Biochemist: How does a small helical binder grip a surface where hydrophobic side chains lie among acids, arginines and histidines? That is the problem at this site on a GNAT family acetyltransferase from Thermoactinomycetaceae.

The target: MIQKLDIHNPEIAQKLLDIQIPAYQVEATIIGSTEIPHLQDTVEKIQSSNEMFFGYWEEKSLAGAISFLIESNVVDIHRLVVSPAYFRQGIGAKLLSFLLAKPIRTTKYIVHTGAKNIPAKRLYEKFGFKEIGQMEVAPNLSLSRLEKEVD

The starting 68-residue minibinder: GASVEAILRRMLAYVRRAQDQGPAARKFVRDAALLGLERLRDRIERLPRRERRRARRIVREIRRVIAQ

The two are predicted to dock like this:
Amino acid sequence: MIQKLDIHNPEIAQKLLDIQIPAYQVEATIIGSTEIPHLQDTVEKIQSSNEMFFGYWEEKSLAGAISFLIESNVVDIHRLVVSPAYFRQGIGAKLLSFLLAKPIRTTKYIVHTGAKNIPAKRLYEKFGFKEIGQMEVAPNLSLSRLEKEVD
Amino acid sequence: GASVEAILRRMLAYVRRAQDQGPAARKFVRDAALLGLERLRDRIERLPRRERRRARRIVREIRRVIAQ
């Protein structure tokens, strides 16, 4: 079941952090870089975020989350994380599909992910995102920018 | 090995490029820059006076850009 996360509740923010760190550690291995700032995230930083968060729940366990901001009618995906304990169950695809189905007034969706994170890029491409460029953001770390236009 | 000044100038380029890429990219690069500045703090303080002043000027510019 996908529900909005009340990240101002410190228990909810802690549950998100508990899946976020292991998920980004897997990404760090895939891309060969530990320069991912989310590895240094805290409950306080999550709570001060202006992002909207939705979580995929397996009973009382948070298995995954997606977050985004809306700016100038563009939905900017900030996070799409799945707990490694729940890998290979399509949870990332379900969270992304949920966001794309929301009745948000938008002209496009954007997302940035590690340029070497092929599994993530394939997921976004499966949902109609197209890679439009890359930029270096740290030594030996580039981000791919992917976009999905809305009619 | 890249000098402290060279690392800082590259970091400034990253934060400037991120400014028009949307809030997620800006936040990612801002957070990466802040972490990098923290890691460089002792190296900057150990620089000779002239080099240290130049490095600090670049640091101020980085902070100004990410505050936008």

Structural biologist: It has to cover the nonpolar patches without stranding the polar groups. Its first helix lies against the target strand around Met135 and Glu136, while its second reaches across several strands to target Pro37. Every structure and outcome here is computed, not measured.

Biochemist: Binder Ala2, in a loop, and Gly36, in helix 2, have no lasting target contacts. If I introduce Ala2Glu and Gly36Phe, does binding go down?

Structural biologist: No, it is predicted to go up, and this candidate becomes the running best. Glu2 finds no partner, but Phe36 rests against target Glu35 and Pro139. That added packing is the likelier cause, though the mutations come together.

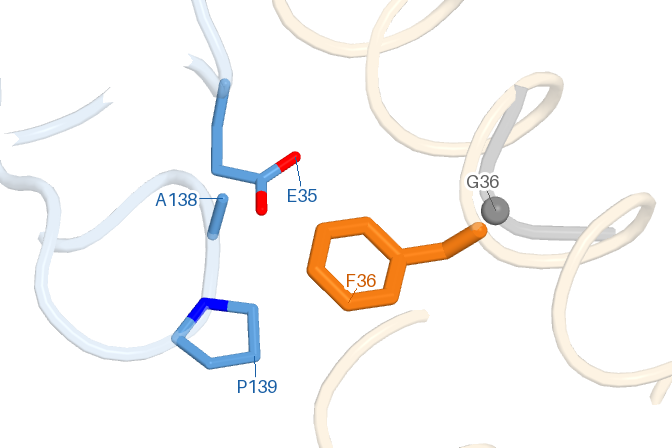
Gly36Phe beside target Glu35, Ala138 and Pro139, with the old side chain gray, the new one orange and target residues blue. Each close-up shows one of several predicted models, with close polar atoms joined by dashes; the description keeps to bonds found in a majority of the models.

Biochemist: In helix 1, Tyr14 hydrogen-bonds to target Glu136, and Arg17 touches target Met135. In helix 2, Phe28 nestles among target Ile36, Pro37, Val137, Leu141 and Leu143. True or false: Tyr14Phe, Arg17Glu and Phe28Val together would outperform the running best.

Structural biologist: False, they are predicted to underperform badly, with no reliable bound arrangement. Losing a hydroxyl, reversing a charge and shrinking a hydrophobic anchor could each contribute.

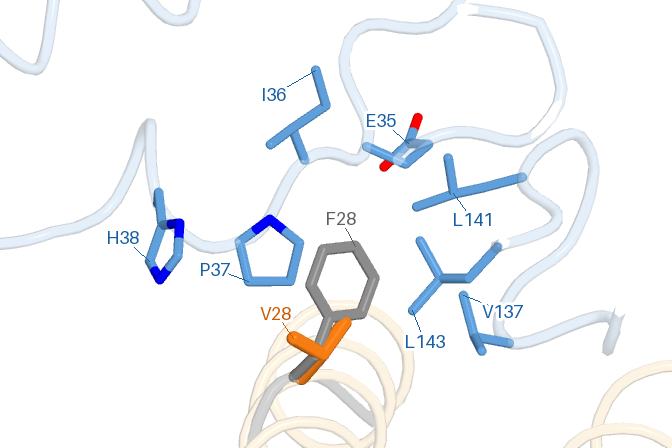
Phe28Val among target Ile36, Pro37, Val137, Leu141 and Leu143.

Biochemist: I'm thinking about Arg10Gly, Phe28Leu and Leu35Phe. Arg10, in helix 1, pairs with target Glu136, Phe28 fills that hydrophobic patch, and Leu35, in helix 2, meets target Gln40. Worth it?

Structural biologist: Probably not; binding is predicted to fall sharply, and the binder's placement becomes uncertain. Glycine cannot form the salt bridge and may loosen the helix, but either other mutation could also hurt.

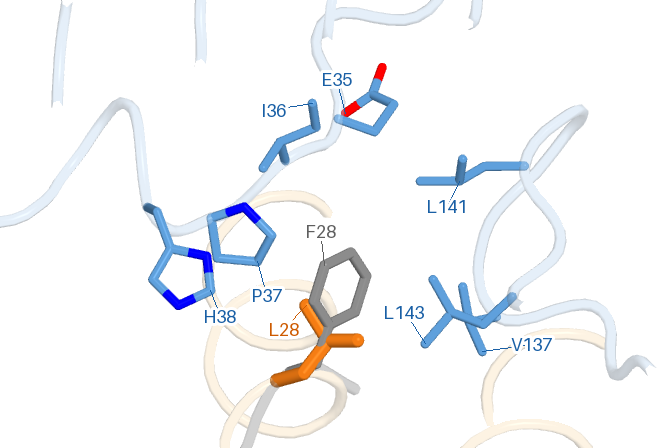
Phe28Leu, overlaid on the earlier design's pose, near target Ile36, Pro37, Val137 and Leu143.

Biochemist: Arg17 touches target Met135. In helix 2, Ala24 contacts target His78 and bonds through its backbone to target Asp76, while Asp31 meets target Pro37. Are Arg17Ala, Ala24Gly and Asp31Glu likely to strengthen binding?

Structural biologist: No, probably neutral, so they aren't kept. Ala17 only grazes Met135, Gly24 makes backbone hydrogen bonds to both Asp76 and His78, and Glu31 stays on Pro37. Binder Lys27 also gains a salt bridge to target Glu51. Small gains and losses may cancel.

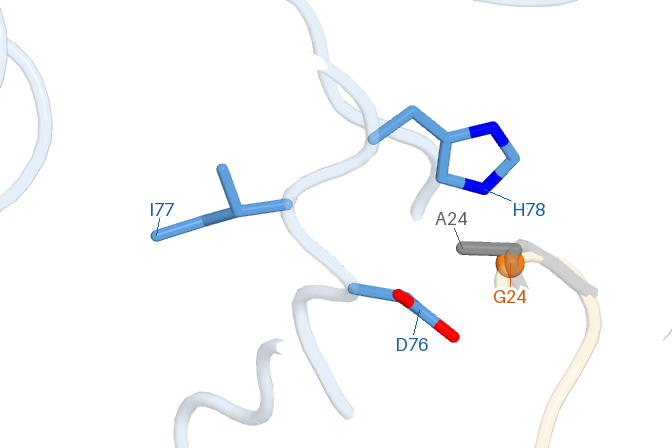
Ala24Gly beside target Asp76, Ile77 and His78.

Biochemist: Arg17 lies on target Met135, and Arg26, early in helix 2, forms a salt bridge with target Glu71. After Arg17Ile and Arg26Pro, how well does this binder bind?

Structural biologist: Probably far less well than before, and no convincing complex emerges. I suspect the proline, which removes both the charge and a backbone hydrogen-bond donor, though its effect isn't isolated.

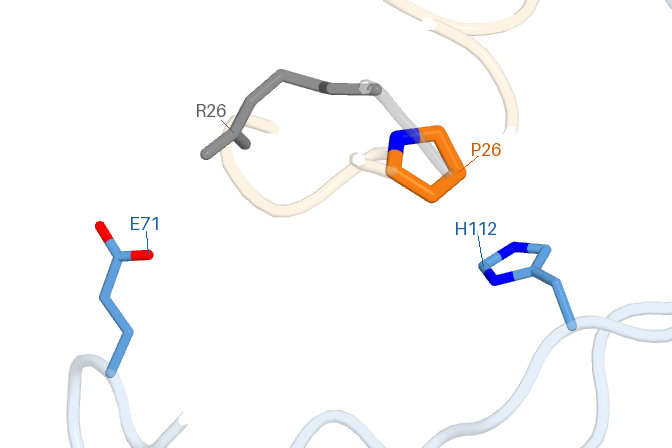
Arg26Pro with target Glu71 and His112.

Biochemist: Ala24 sits against target Asp76 and His78, while Ala32, further along helix 2, just brushes target Glu35 and Pro37. Summarise the binding consequence of Ala24Leu with Ala32Phe.

Structural biologist: Greatly reduced binding is predicted, without a dependable structure to inspect. Perhaps the helix lies too close to the target to accommodate one or both larger side chains.

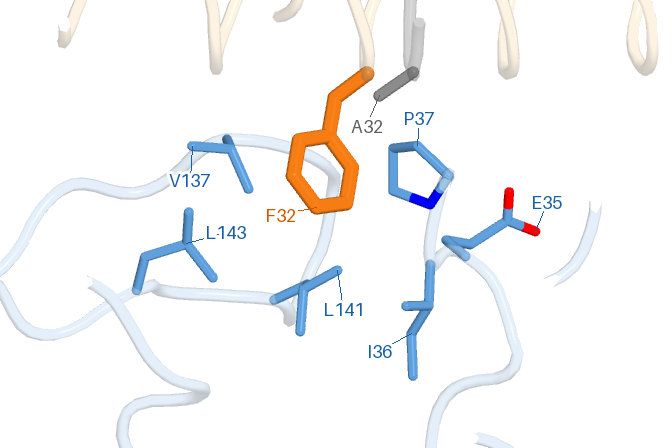
Ala32Phe near target Glu35, Pro37, Val137 and Leu141.

Biochemist: Arg17 and Gln21, in helix 1, both touch target Met135, and Gln21 has a backbone hydrogen bond to target Arg145. Val29, in helix 2, meets target Val137. If I introduce Arg17Leu, Gln21Glu and Val29Ala, does binding go down?

Structural biologist: Yes, predicted binding drops steeply. Glu21 keeps the old contacts, adding a salt bridge to Arg145 and a hydrogen bond to target His112, but Leu17 and Ala29 lose their partners. The lost packing seems to outweigh the polar gains.

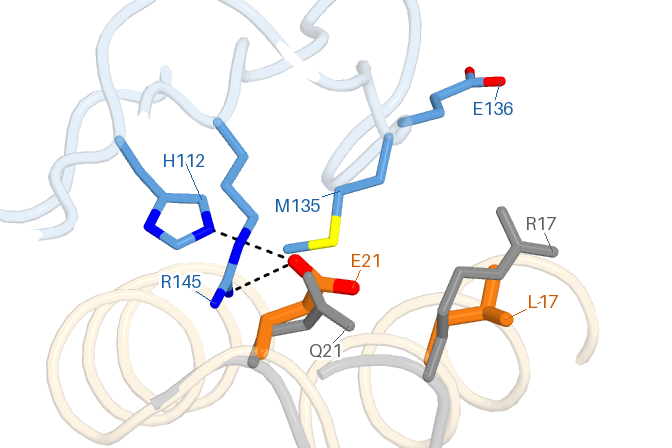
Gln21Glu and Arg17Leu with target His112, Met135, Glu136 and Arg145.

Biochemist: Tyr14 lies along target Glu136, Val137 and Ala138, and Arg39, in helix 2, pairs with target Glu35. True or false: Tyr14His with Arg39Lys would outperform the running best.

Structural biologist: False, it is expected to underperform. His14 keeps tyrosine's contacts and adds a hydrogen bond to the Val137 backbone, while Lys39 keeps the salt bridge. Binder Phe28 loses touch with target Ile36, but otherwise the contacts explain little.

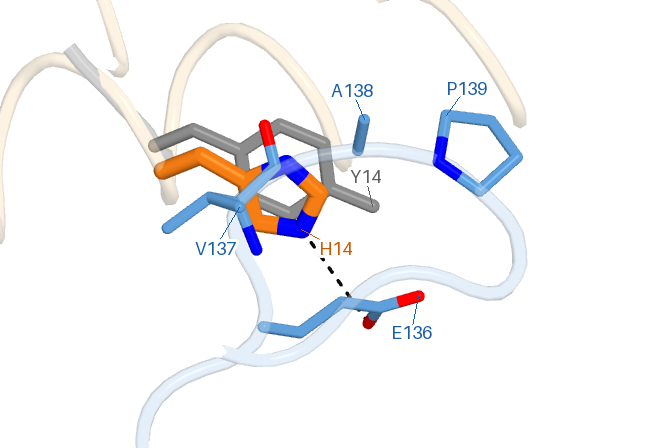
Tyr14His along target Glu136, Val137, Ala138 and Pro139.

Biochemist: I'm considering Phe28Ile, Leu35Met and Phe36Tyr. Phe28 occupies the hydrophobic patch, Leu35 touches target Gln40, and Phe36 covers target Glu35 and Pro139. Worth it?

Structural biologist: Not for binding; little change is expected, and the running best stays. Ile28 reaches only target Pro37 and Leu143, Met35 shifts to target Glu35 and Pro37, and Tyr36 keeps both partners. Methionine may compensate for the lost ring.

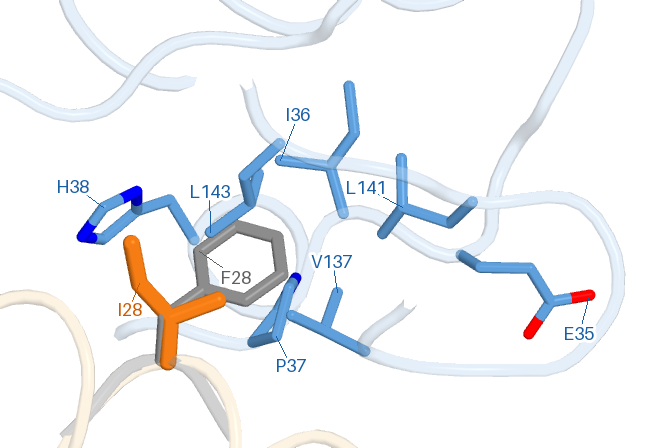
Phe28Ile among target Ile36, Pro37, Val137, Leu141 and Leu143.

Biochemist: Tyr14 spans target Glu136 to Ala138, Phe36 meets target Glu35 and Pro139, and Asp42, in helix 2, has no regular target partner. Are Tyr14Trp, Phe36Leu and Asp42Gly likely to strengthen binding?

Structural biologist: Yes, a gain is predicted, and all three join the running best. Trp14 keeps the Glu136 hydrogen bond and extends its packing to Pro139. Leu36 retains only Pro139, Gly42 stays uninvolved, and binder Arg17 gains a hydrogen bond to the backbone of target Gln134. The indole plausibly helps by offering more surface while remaining a hydrogen-bond donor, though it can't take sole credit.

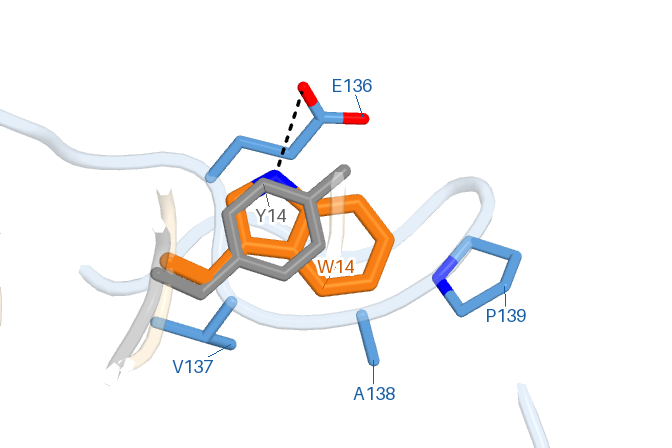
Tyr14Trp along target Glu136, Val137, Ala138 and Pro139.

Biochemist: Gln21 contacts target Met135 and Arg145, and the patch around Phe28 now includes target His38. After Gln21Lys and Phe28Ile, how well does this candidate bind?

Structural biologist: Probably much less well; the prediction can't place it securely. Ile28 is tolerated in an earlier combination, so I suspect repulsion between Lys21 and target Arg145, although isoleucine also lacks its earlier companions here.

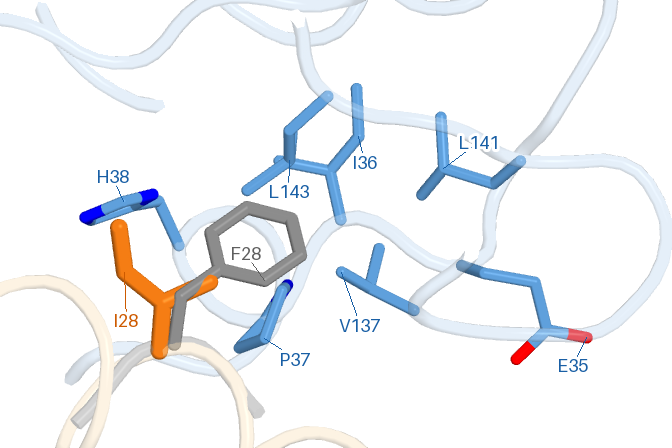
Phe28Ile, overlaid on the earlier design's pose, near target Pro37, His38, Val137 and Leu143.

Biochemist: Arg17 engages target Gln134 and Met135, and Asp31 leans on target Pro37. Summarise the binding consequence of Arg17Pro with Asp31Asn.

Structural biologist: Much weaker predicted binding, with no trustworthy geometry. Proline within helix 1 probably disrupts the backbone that presents Trp14 and Gln21, though Asn31 may contribute.

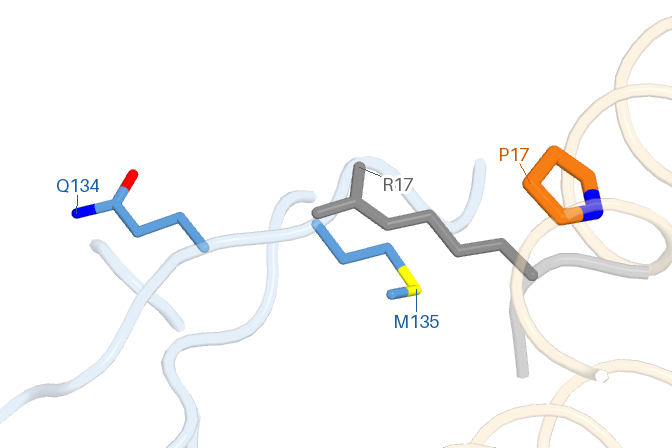
Arg17Pro beside target Gln134 and Met135.

Biochemist: Gln21 meets target Met135 and Arg145, while Pro23, at the start of helix 2, touches target Leu69, Glu71 and Asp76. If I introduce Gln21Glu and Pro23Ala, does binding go down?

Structural biologist: No, it is predicted to hold steady, and neither is kept. Glu21 stays on Met135, pairs with Arg145 and hydrogen-bonds to target His112. Ala23 trades proline's packing for a backbone hydrogen bond to Asp76, and binder Arg17 loses its bond to target Gln134. These exchanges appear to balance.

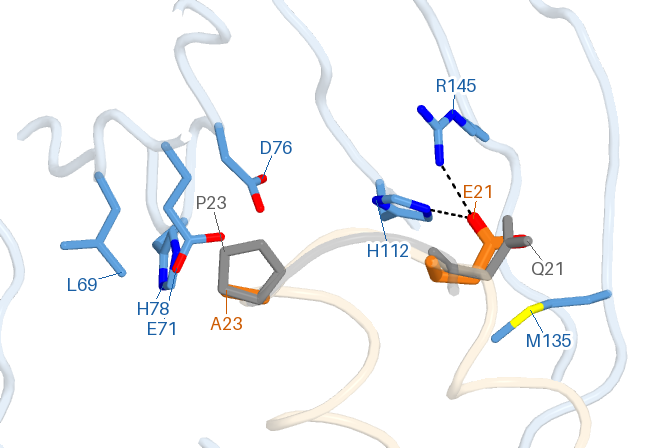
Gln21Glu and Pro23Ala with target Leu69, Asp76, His112, Met135 and Arg145.

Biochemist: Arg17 contacts target Gln134 and Met135, Pro23 covers the surface around target Leu69, and Ala25, in helix 2, sits against target His112. True or false: Arg17Tyr, Pro23Ala and Ala25Ser would outperform the running best.

Structural biologist: False, they are predicted to fall far short, leaving the interface uncertain. Since Ala23 is tolerated alongside Glu21, the bulky Tyr17 or the polar Ser25 seems the likelier problem.

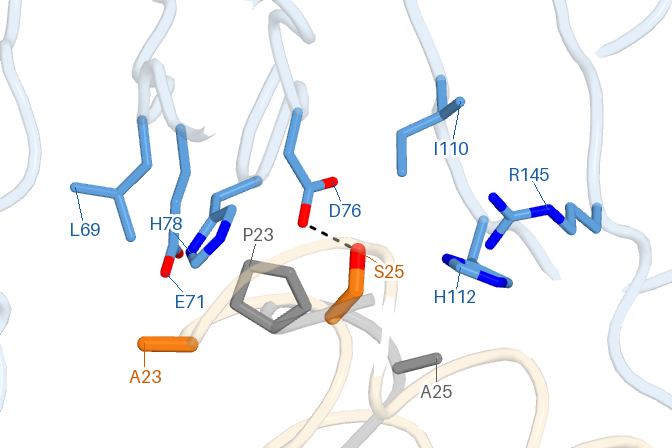
Pro23Ala and Ala25Ser near target Leu69, Glu71, Asp76 and His112.

Biochemist: What about Gln21Lys with Ala25Asn? Those positions face target Met135 and Arg145, and target His112, respectively. Worth it?

Structural biologist: Probably not; a large loss is predicted, and no clear binding mode remains. Lysine may repel Arg145, and asparagine may crowd His112, but their effects can't be separated.

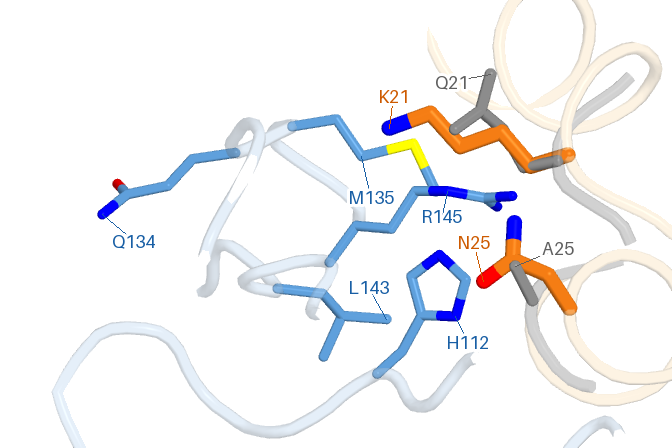
Gln21Lys and Ala25Asn, overlaid on the earlier design's pose, with target His112, Met135 and Arg145.

Biochemist: Gln21 adjoins target Met135 and Arg145, Ala25 touches target His112, and Val29 meets target Val137. Are Gln21Lys, Ala25Tyr and Val29Ala likely to strengthen binding?

Structural biologist: No, they are expected to weaken it severely, and the new contacts can't be read with confidence. Charge repulsion, a ring in a methyl group's space and lost hydrophobic packing are all plausible causes.

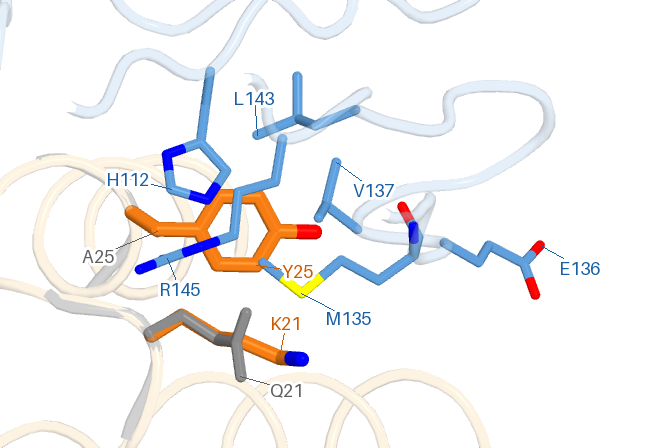
Gln21Lys and Ala25Tyr, overlaid on the earlier design's pose, with target His112, Met135, Val137 and Arg145.

Biochemist: Pro23 touches target Leu69, Glu71 and Asp76, Phe28 fills the hydrophobic patch, and Ala32 now rests on target Pro37. After Pro23Lys, Phe28Trp and Ala32Ile, how well does it bind?

Structural biologist: Probably less well than before, despite new modelled contacts. Lys23 forms a salt bridge with Glu71, and Ile32 adds target Glu35 and Val137. Trp28 reaches target Thr113 and the Glu35 backbone but leaves target His38, Val137 and Leu141. Binder Leu35 and Leu36 also lose their packing, suggesting that the added bulk displaces helix 2.

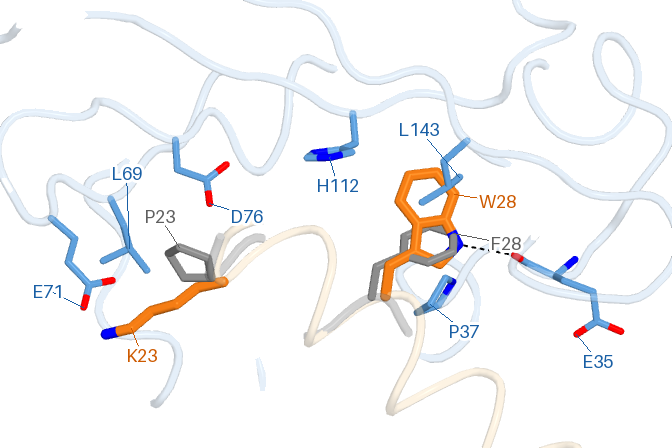
Phe28Trp and Pro23Lys with target Glu35, Pro37, Leu69, Glu71 and Leu143.

Biochemist: Which candidate is best overall?

Structural biologist: The one carrying Ala2Glu, Tyr14Trp, Gly36Leu and Asp42Gly relative to the start. It is predicted to bind far better than the starting design, with a confidently modelled interface.

Its sequence: GESVEAILRRMLAWVRRAQDQGPAARKFVRDAALLLLERLRGRIERLPRRERRRARRIVREIRRVIAQ

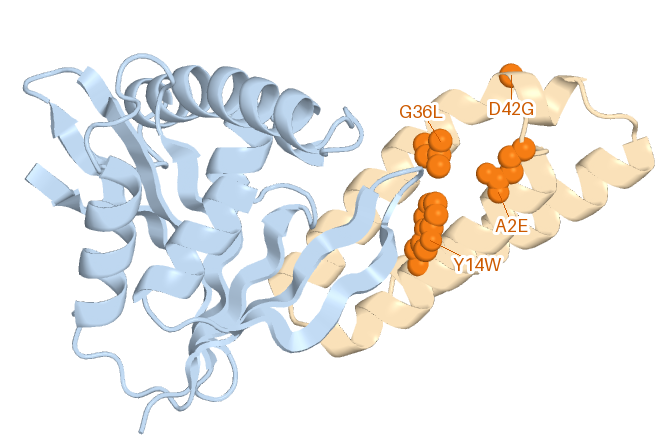
The whole final complex, with the target pale blue, the binder pale orange and side chains that differ from the start as orange spheres.

Biochemist: So what does this target want from a binder?

Structural biologist: On helix 1, the predictions favor a large aromatic hydrogen-bond donor at position 14, along target Glu136 to Pro139, with Arg17 and Gln21 covering target Met135. On helix 2, they favor phenylalanine at 28 in the hydrophobic patch, valine at 29 against target Val137, and a hydrophobic side chain at 36 on target Pro139. Small residues suit 24 and 25, close to target His78 and His112. Binder Arg10 and Arg39 complement target Glu136 and Glu35.

They disfavor proline at binder positions 17 and 26, lysine at 21, and bulk at 24, 25 or 32, although each lesson is inferred from combined mutations. Above all, they favor preserving the packing, since extra hydrogen bonds and salt bridges bring no predicted gain in candidates that give up packing to make them.